# Tuning a two-helix minibinder against a globin-like target

The target was a globin family profile domain-containing protein from a viral metagenome, possibly a single domain of it.

Target sequence: MSVLSAFNNQLLAFFEEMSETYPEEKDIKTATETLKVLKKMNPKLIHATFMETVHKEFREPILSRNDEYLVRRAHEIMHEKFSEMAFAFWIFDKHWKTMTDTNKNHVWDYCKVLIVLAEKVPVDKA

The site was a largely helical surface, rich in hydrophobic side chains, with threonines and charged residues among them. A 66-residue minibinder lay against it, using both of its helices.

Starting binder sequence: SEEAEEEARFVVAVILSLFFERLLENLAEQSSPGDEEAQRVIRGLEEILLGLYIYIISYVIRQAQQ

Modelled complex:
Amino acid sequence: MSVLSAFNNQLLAFFEEMSETYPEEKDIKTATETLKVLKKMNPKLIHATFMETVHKEFREPILSRNDEYLVRRAHEIMHEKFSEMAFAFWIFDKHWKTMTDTNKNHVWDYCKVLIVLAEKVPVDKA
Amino acid sequence: SEEAEEEARFVVAVILSLFFERLLENLAEQSSPGDEEAQRVIRGLEEILLGLYIYIISYVIRQAQQ
């Protein structure tokens, strides 16, 4: 019906397809269910967030299929995120007690990678 | 190839983490603690982000071991 509804339905269809392709991946199912609820609660929020995050930076590289830019940019973003531990820490701290041992081991590996990356970044004393 | 597929998944995971992070922030700013439906969505978004971070970390570790 509306362009906004078409966007929301298409995004949701993508996640539904992924959930059917990988039914053992609980996170994909969680994402699908979460987006369904959010679409009903606040139908404009998903699109607004997509515009300010994905569309803002990645529209042109995606449309031009600029794989080299996308890969390079993903590495830069990952490096920045791991240098900014506060947000990741808040997520992990909130969920630590209910995490599986496998996921806890991945968190420990996360910390190791951050230490290694931090040691490689020059420390400016100025 | 399998390397290209893995790299594409990494790119998607990073982009999705930006999207879901901002979605979580936007929803948290617009909702109150008493809005139980919004809080359920917030918890779902947090679970999604945890999975994405774990996947991204796993990829980075494999790359660093090369």

All structures and outcomes here were computed, and none was measured. Each round made two swaps in the binder, starting from the best design so far and being compared with it, so each outcome belonged to the pair.

## Round 1: Leu23 and Ile57

The predicted binding call for glutamine in place of Leu23 and valine in place of Ile57 was essentially no change. On the first helix, Gln23 kept leucine's contacts with target Leu38 and Thr49, lost Leu45, and hydrogen-bonded to Thr49. On the second, the smaller Val57 kept target Tyr110 but lost Phe82. The hydrogen bond may have offset the lost packing. The starting design stayed.

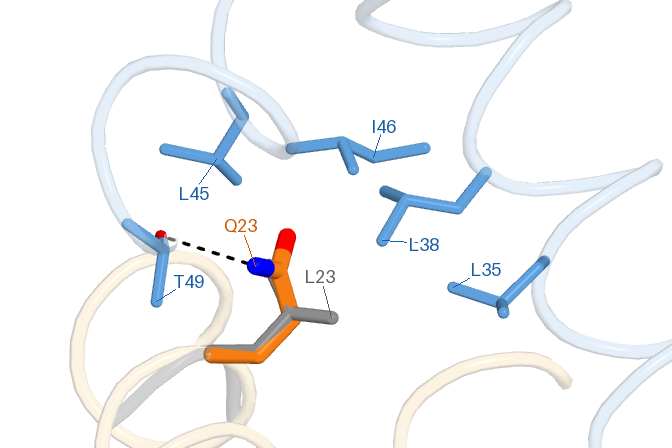
Glutamine in place of Leu23, with the old side chain gray, the new one orange, and target residues including Leu38, Leu45 and Thr49 blue. Throughout, dashed lines are the polar contacts of just the one model drawn; the text follows the consensus of the predictions, so the two can differ.

## Round 2: Leu18 and Ile48

What isoleucine in place of Leu18 and lysine in place of Ile48 produced was weaker predicted binding. Leu18 had rested against target Phe58, Ile77 and Lys81, and Ile48 against target Thr30, Ala31 and Thr34. A charged lysine may have suited that uncharged patch poorly, but the variant could not be placed reliably, leaving its contacts unknown.

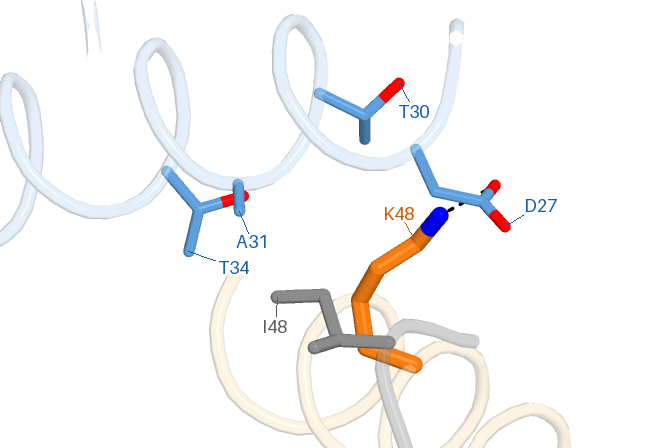
Lysine in place of Ile48, with target Asp27, Thr30, Ala31 and Thr34.

## Round 3: Leu23 and Val41

Introduced into the best design so far, valine in place of Leu23 and isoleucine in place of Val41 produced a predicted loss in binding. Both original residues had touched target Leu38, one from each helix. Shortening one and enlarging the other may have spoiled that shared fit, though no dependable pose emerged to confirm it.

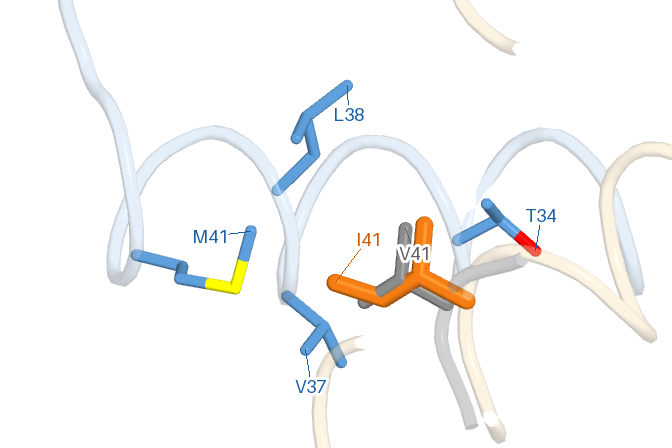
Isoleucine in place of Val41, with target Thr34, Val37, Leu38 and Met41.

## Round 4: Leu18 and Val60

With histidine in place of Leu18 and tyrosine in place of Val60, modelled engagement with the target likely remained steady. His18 traded target Phe58, Ile77 and Lys81 for Thr53. Tyr60 kept valine's contact with target Phe82, extended to Met78, and both touched and hydrogen-bonded to His75. Binder Phe20 lost target Leu35. The tyrosine's longer reach may have balanced these losses, but neither swap was kept.

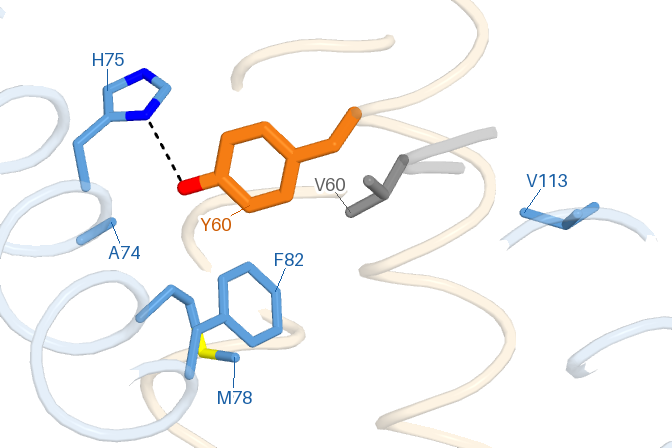
Tyrosine in place of Val60, with target His75, Met78 and Phe82.

## Round 5: Val11 and Asn26

According to the structural model, leucine in place of Val11 and aspartate in place of Asn26 decreased binding. Val11 had fitted against target Leu70, Val71 and Ala74, whereas the larger leucine met only Leu70. Asp26 stayed on target Leu45 but lost the hydrogen bonds to Thr49 and Glu52, plausibly because aspartate lacks asparagine's donor group and repels glutamate. Neighbouring binder Leu27 also came away from target Leu38 and Leu45.

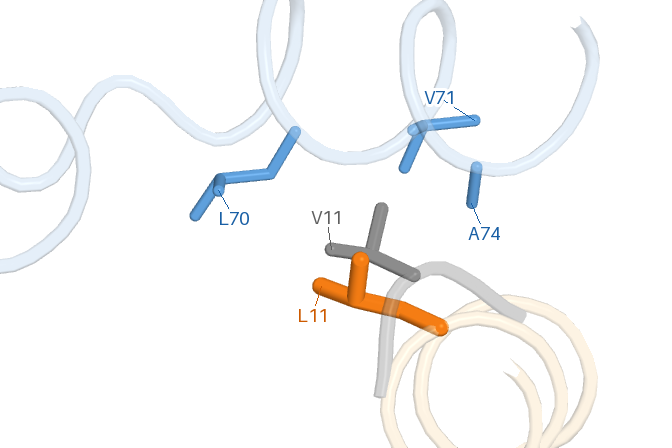
Leucine in place of Val11, with target Leu70, Val71 and Ala74.

## Round 6: Gln30 and Gly44

Computed for tyrosine in place of Gln30 and threonine in place of Gly44: roughly unaltered binding. Tyr30 gave up glutamine's hydrogen bond to target Asn42 and found no lasting partner. Thr44 settled against target Thr34, which glycine had only grazed, while binder Ile48 lost that same residue. Gains and losses seemed to cancel, and the starting design remained.

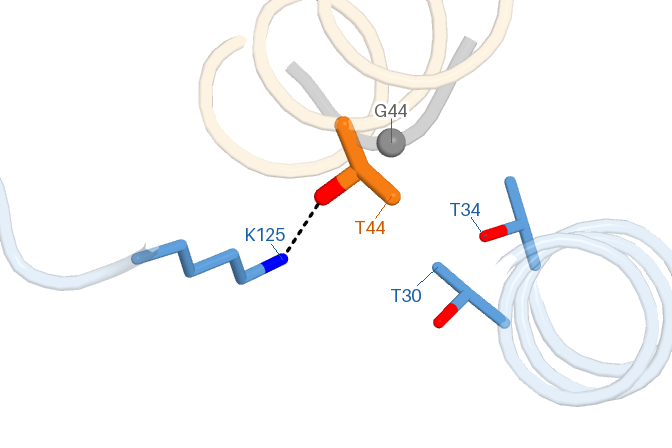
Threonine in place of Gly44, with target Thr30 and Thr34.

## Round 7: Phe20 and Ile57

The predicted binding call for tyrosine in place of Phe20 and phenylalanine in place of Ile57 was a loss. Phe20 had pressed against target Phe15 and Leu35, which Tyr20 only brushed. Phe57 retained isoleucine's target partners, Phe82 and Tyr110. The contacts suggested that a hydroxyl was unwelcome in the hydrophobic patch, although extra bulk at position 57 could also have mattered.

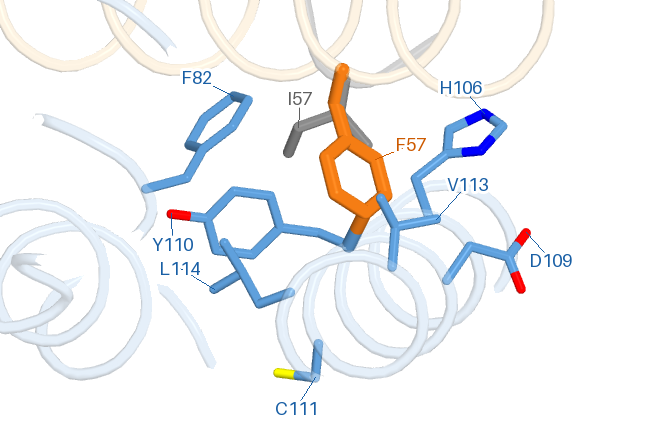
Phenylalanine in place of Ile57, with target residues including Phe82 and Tyr110.

## Round 8: Ile15 and Phe19

What valine in place of Ile15 and serine in place of Phe19 produced was far weaker predicted binding. Ile15 had covered target Val54 and Phe58, and Phe19, one helical turn along, target Thr49, Phe50 and Val54. The variant had no trustworthy pose. Removing so much nonpolar surface probably left this patch unfilled.

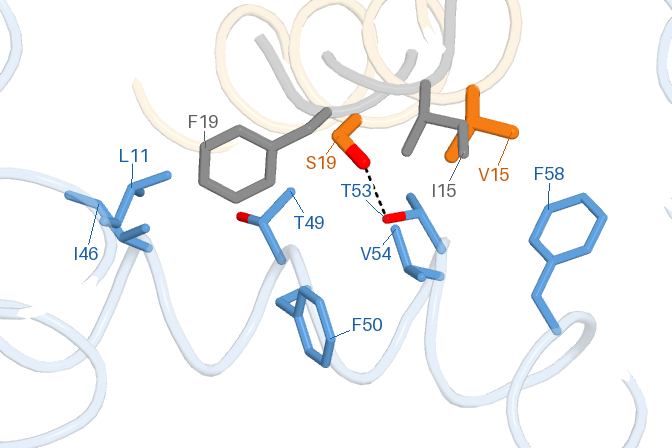
Serine in place of Phe19 and valine in place of Ile15, with target Thr49, Phe50, Val54 and Phe58.

## Round 9: Tyr53 and Ser58

Introduced into the best design so far, histidine in place of Tyr53 and asparagine in place of Ser58 produced a predicted gain in binding. Tyr53 had lain against target Phe87, Ala88, Ile91 and Phe92. The pose shifted, His53 met target Phe82 instead, and binder Ile57 and Ile61 reached target Phe89, while contacts with target Phe92 and His95 disappeared. Position 58 had no stable partner before or after. The smaller ring may have let the second helix reseat. Both swaps were carried forward.

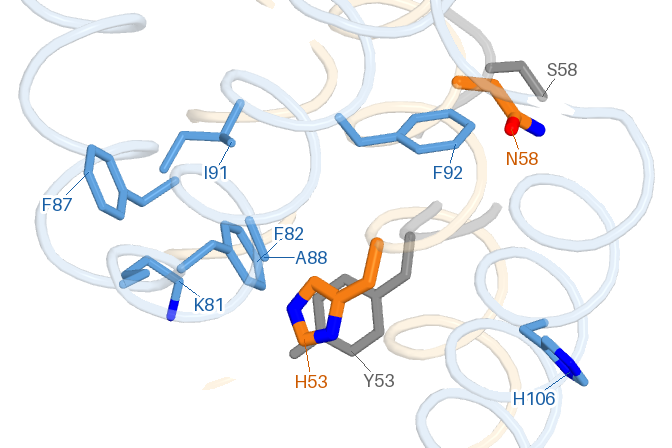
Histidine in place of Tyr53 and asparagine in place of Ser58, with target Phe82, Phe87, Ala88, Ile91 and Phe92.

## Round 10: Glu37 and Ile61

With aspartate in place of Glu37 and glutamine in place of Ile61, predicted engagement likely held steady. The shorter Asp37 scarcely reached glutamate's target partners, Val37 and Met41. In a shifted pose, Gln61 left target Phe89 and only skimmed Trp90. The contacts did not explain why this thinner packing was tolerated. Neither swap was adopted.

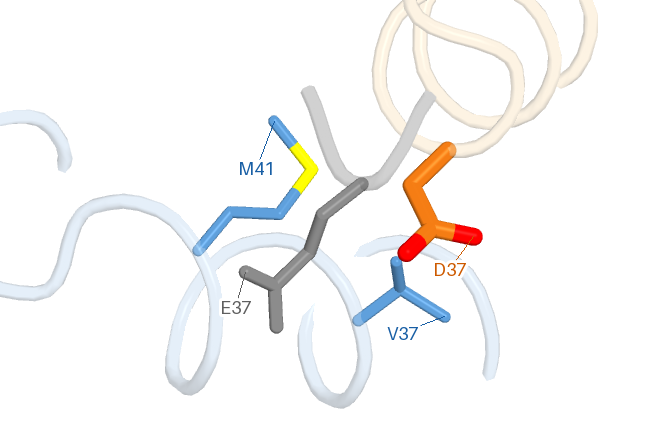
Aspartate in place of Glu37, with target Val37 and Met41.

## Round 11: Glu47 and Gln65

According to the structural model, phenylalanine in place of Glu47 and leucine in place of Gln65 decreased binding. Glu47 had sat near the like-charged target Asp27, and Gln65 had grazed target Asp93. Neither replacement found a steady partner, and binder His53 moved from target Phe82 to Met85 as the pose changed. Removing an apparent repulsion was not enough in this pairing.

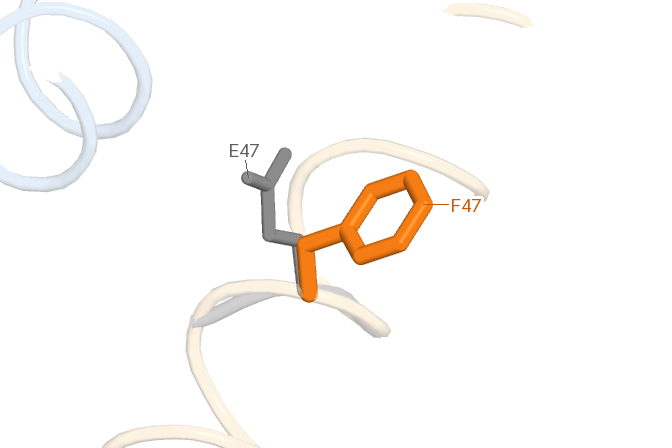
Phenylalanine in place of Glu47, with the old binder laid onto the new pose and no target residue near enough to draw.

## Round 12: Glu37 and Gly44

Computed for leucine in place of Glu37 and serine in place of Gly44: tighter binding. Leu37 touched target Val37 and Met41 as glutamate had, but was presumably a better match for those nonpolar side chains. Ser44 firmed up glycine's faint contact with target Thr34, and binder Ile56 gained target Met78. Threonine had also reached Thr34 in round 6 without a net gain, but alongside a different swap, so the credit could not be divided. Leu37 and Ser44 were carried forward.

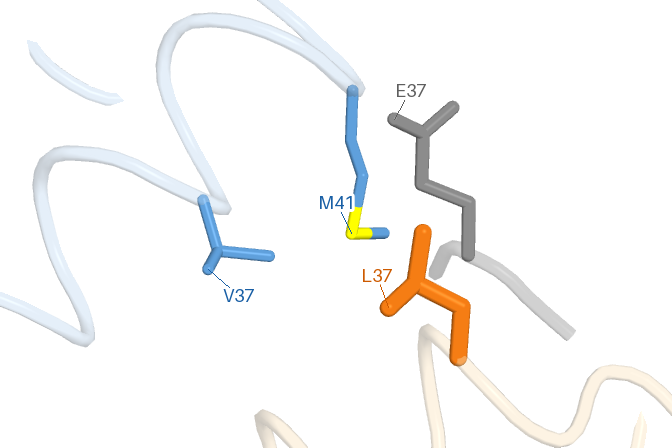
Leucine in place of Glu37, with target Val37 and Met41.

## Round 13: His53 and Ile57

The predicted binding call for aspartate in place of His53 and methionine in place of Ile57 was no appreciable change. In the best design so far, His53 only grazed target Phe82 and Ile57 lacked a consistent partner. Both replacements leaned on Phe82, with Asp53 adding a salt bridge to target Lys81 and Met57 reaching target Phe89. The cost of stripping water from charges and ordering a flexible side chain may have absorbed any benefit. The pair was dropped.

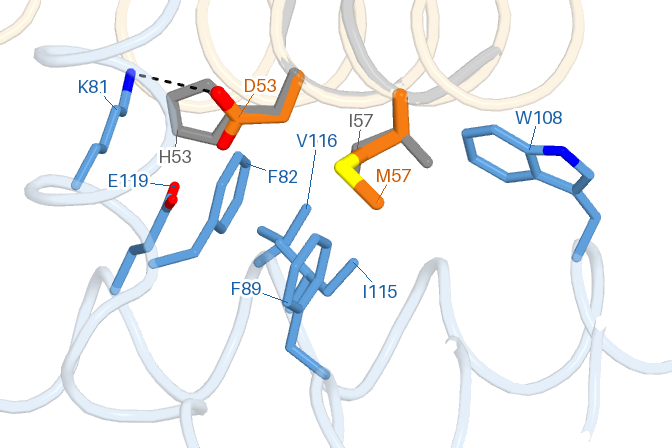
Methionine in place of Ile57 and aspartate in place of His53, with the old binder laid onto the new pose beside target Lys81, Phe82 and Phe89.

## Round 14: Arg9 and Ile54

What leucine in place of Arg9 and glutamine in place of Ile54 produced was tighter predicted binding. Arg9 had hardly met target Tyr22, whereas Leu9 nestled against it and binder Glu5 gained a hydrogen bond to it. That arrangement suits tyrosine, which offers both a nonpolar ring and a polar hydroxyl. Position 54 had no steady contact in either form, though an indirect contribution remained possible. Both swaps were carried forward.

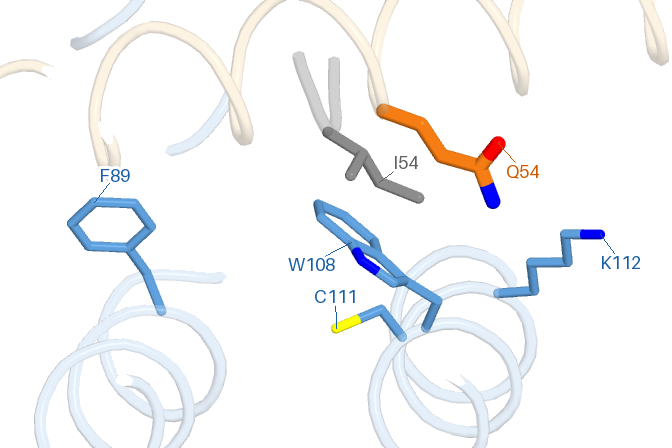
Glutamine in place of Ile54, with target Phe89, Trp108, Cys111 and Lys112.

## Round 15: Glu7 and Ile48

Introduced into the best design so far, arginine in place of Glu7 and valine in place of Ile48 produced no net change in predicted binding. Arg7 lost glutamate's contact with target Val71. Val48 kept target Thr30 and Ala31 but no longer reached Thr34. Both lost contacts therefore seemed dispensable, although the swaps were not retained.

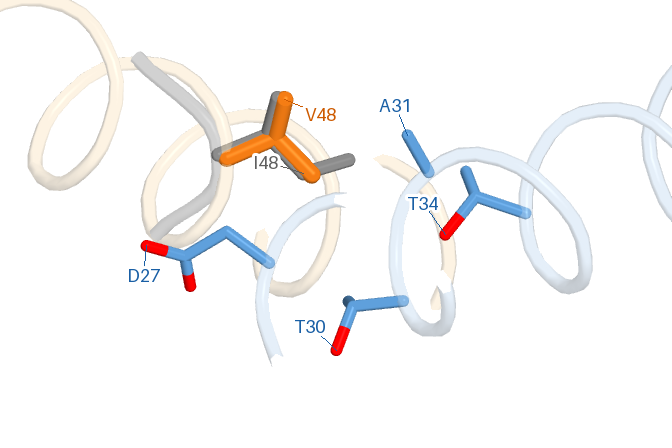
Valine in place of Ile48, with target Asp27, Thr30, Ala31 and Thr34.

## Round 16: Ile15 and Phe19

With serine in place of Ile15 and methionine in place of Phe19, modelled engagement likely faded sharply. Ser15 still touched target Val54 and Phe58, but offered them a small polar side chain. Met19 kept target Phe50 and lost Thr49 and Val54. The binder shifted, and its Leu18 left target Phe58. As in round 8, this patch appeared to need substantial hydrophobic bulk.

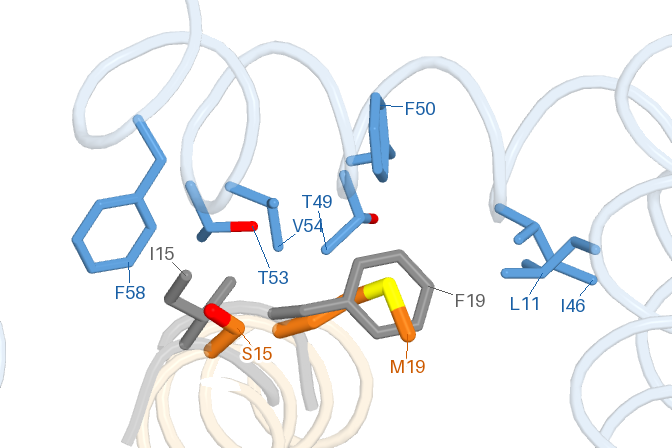
Methionine in place of Phe19 and serine in place of Ile15, with target Thr49, Phe50, Val54 and Phe58.

## Round 17: Leu16 and Ile61

According to the structural model, tyrosine in place of Leu16 and histidine in place of Ile61 greatly decreased binding. Tyr16 added target Leu11 to leucine's contact with Phe15, while His61 lost a marginal contact with target Asp93. The pose moved, and binder Phe19 lost target Val54. The larger tyrosine may have gained its own contact by pushing the first helix out of position.

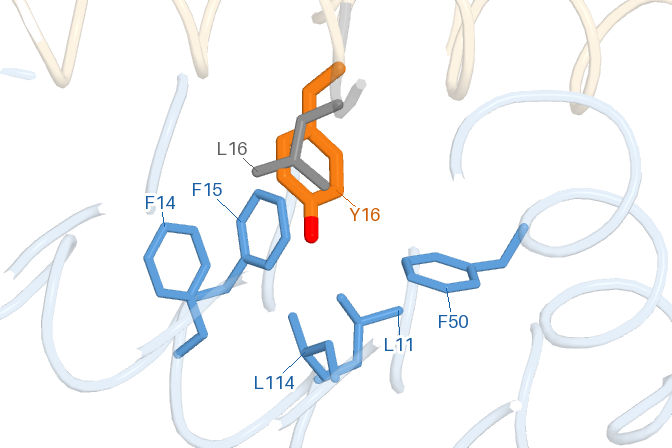
Tyrosine in place of Leu16, with target Leu11, Phe14, Phe15 and Phe50.

## Round 18: Leu23 and Leu50

Computed for valine in place of Leu23 and phenylalanine in place of Leu50: weaker binding. Val23 kept target Thr49 but lost Leu38 and Leu45, and binder Leu27 also left Leu38 in an altered pose. Neither residue at position 50 held a stable contact. Valine at 23 had now appeared in two losing pairs while glutamine was tolerated, suggesting that reach mattered there.

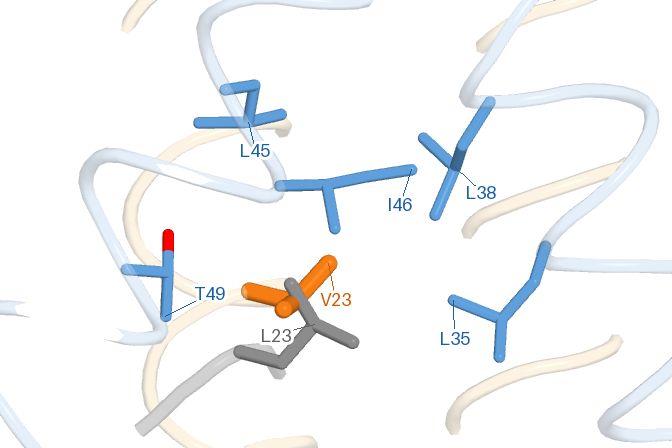
Valine in place of Leu23, with target Leu38, Leu45 and Thr49.

## Round 19: Leu27 and Ala64

The predicted binding call for arginine in place of both Leu27 and Ala64 was a large loss. Arg27 kept leucine's target partners, Leu38 and Leu45, and added Met41, but a charge among these hydrophobic residues was probably costly. Arg64 brushed target His79, whereas alanine had lacked a steady partner. The pose shifted, separating binder Glu5 and Leu9 from target Tyr22.

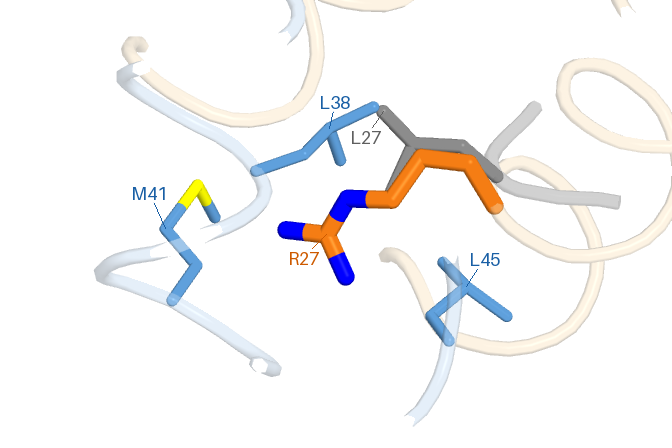
Arginine in place of Leu27, with target Leu38, Met41 and Leu45.

## The resulting design

The best design overall came from round 14 and was predicted to bind far better than the start, with a confidently modelled interface. Its new residues were Leu9, Leu37, Ser44, His53, Gln54 and Asn58.

Final binder sequence: SEEAEEEALFVVAVILSLFFERLLENLAEQSSPGDELAQRVIRSLEEILLGLHQYIINYVIRQAQQ

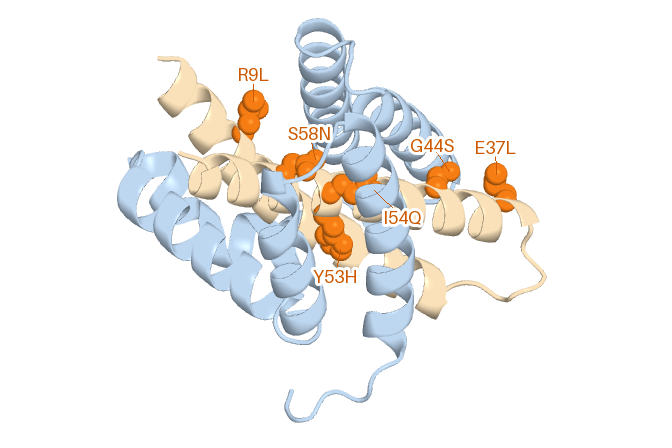
The whole final complex, with the target pale blue, the binder pale orange, and side chains that differ from the start as orange spheres.

## What this target wants from a binder

The predictions favored a closely fitted hydrophobic first helix. Binder Ile15 and Phe19 covered target Phe50, Val54 and Phe58; binder Leu16 and Phe20 met target Phe15; and binder Leu23 and Leu27 covered target Leu38 and Leu45. They also favored keeping a compact valine at 11 and a hydrogen-bond donor at 26. Salt bridges from binder Glu21 and Arg22 to target Lys81 and Glu52 persisted but were never tested.

Predicted gains came with leucine at 9 beside target Tyr22, leucine at 37 beside target Val37 and Met41, serine at 44 against target Thr34, and histidine at 53 near target Phe82, each as part of a pair. The second helix tolerated several other side chains, including valine at 48 and valine or methionine at 57.

Judged from paired swaps, the predictions disfavored small polar residues at binder positions 15 and 19, tyrosine at 16 or 20, valine at 23, and positive charge at 27 or 48. Overall, they favored side chains whose size and polarity matched their patch over those that merely touched more of the target.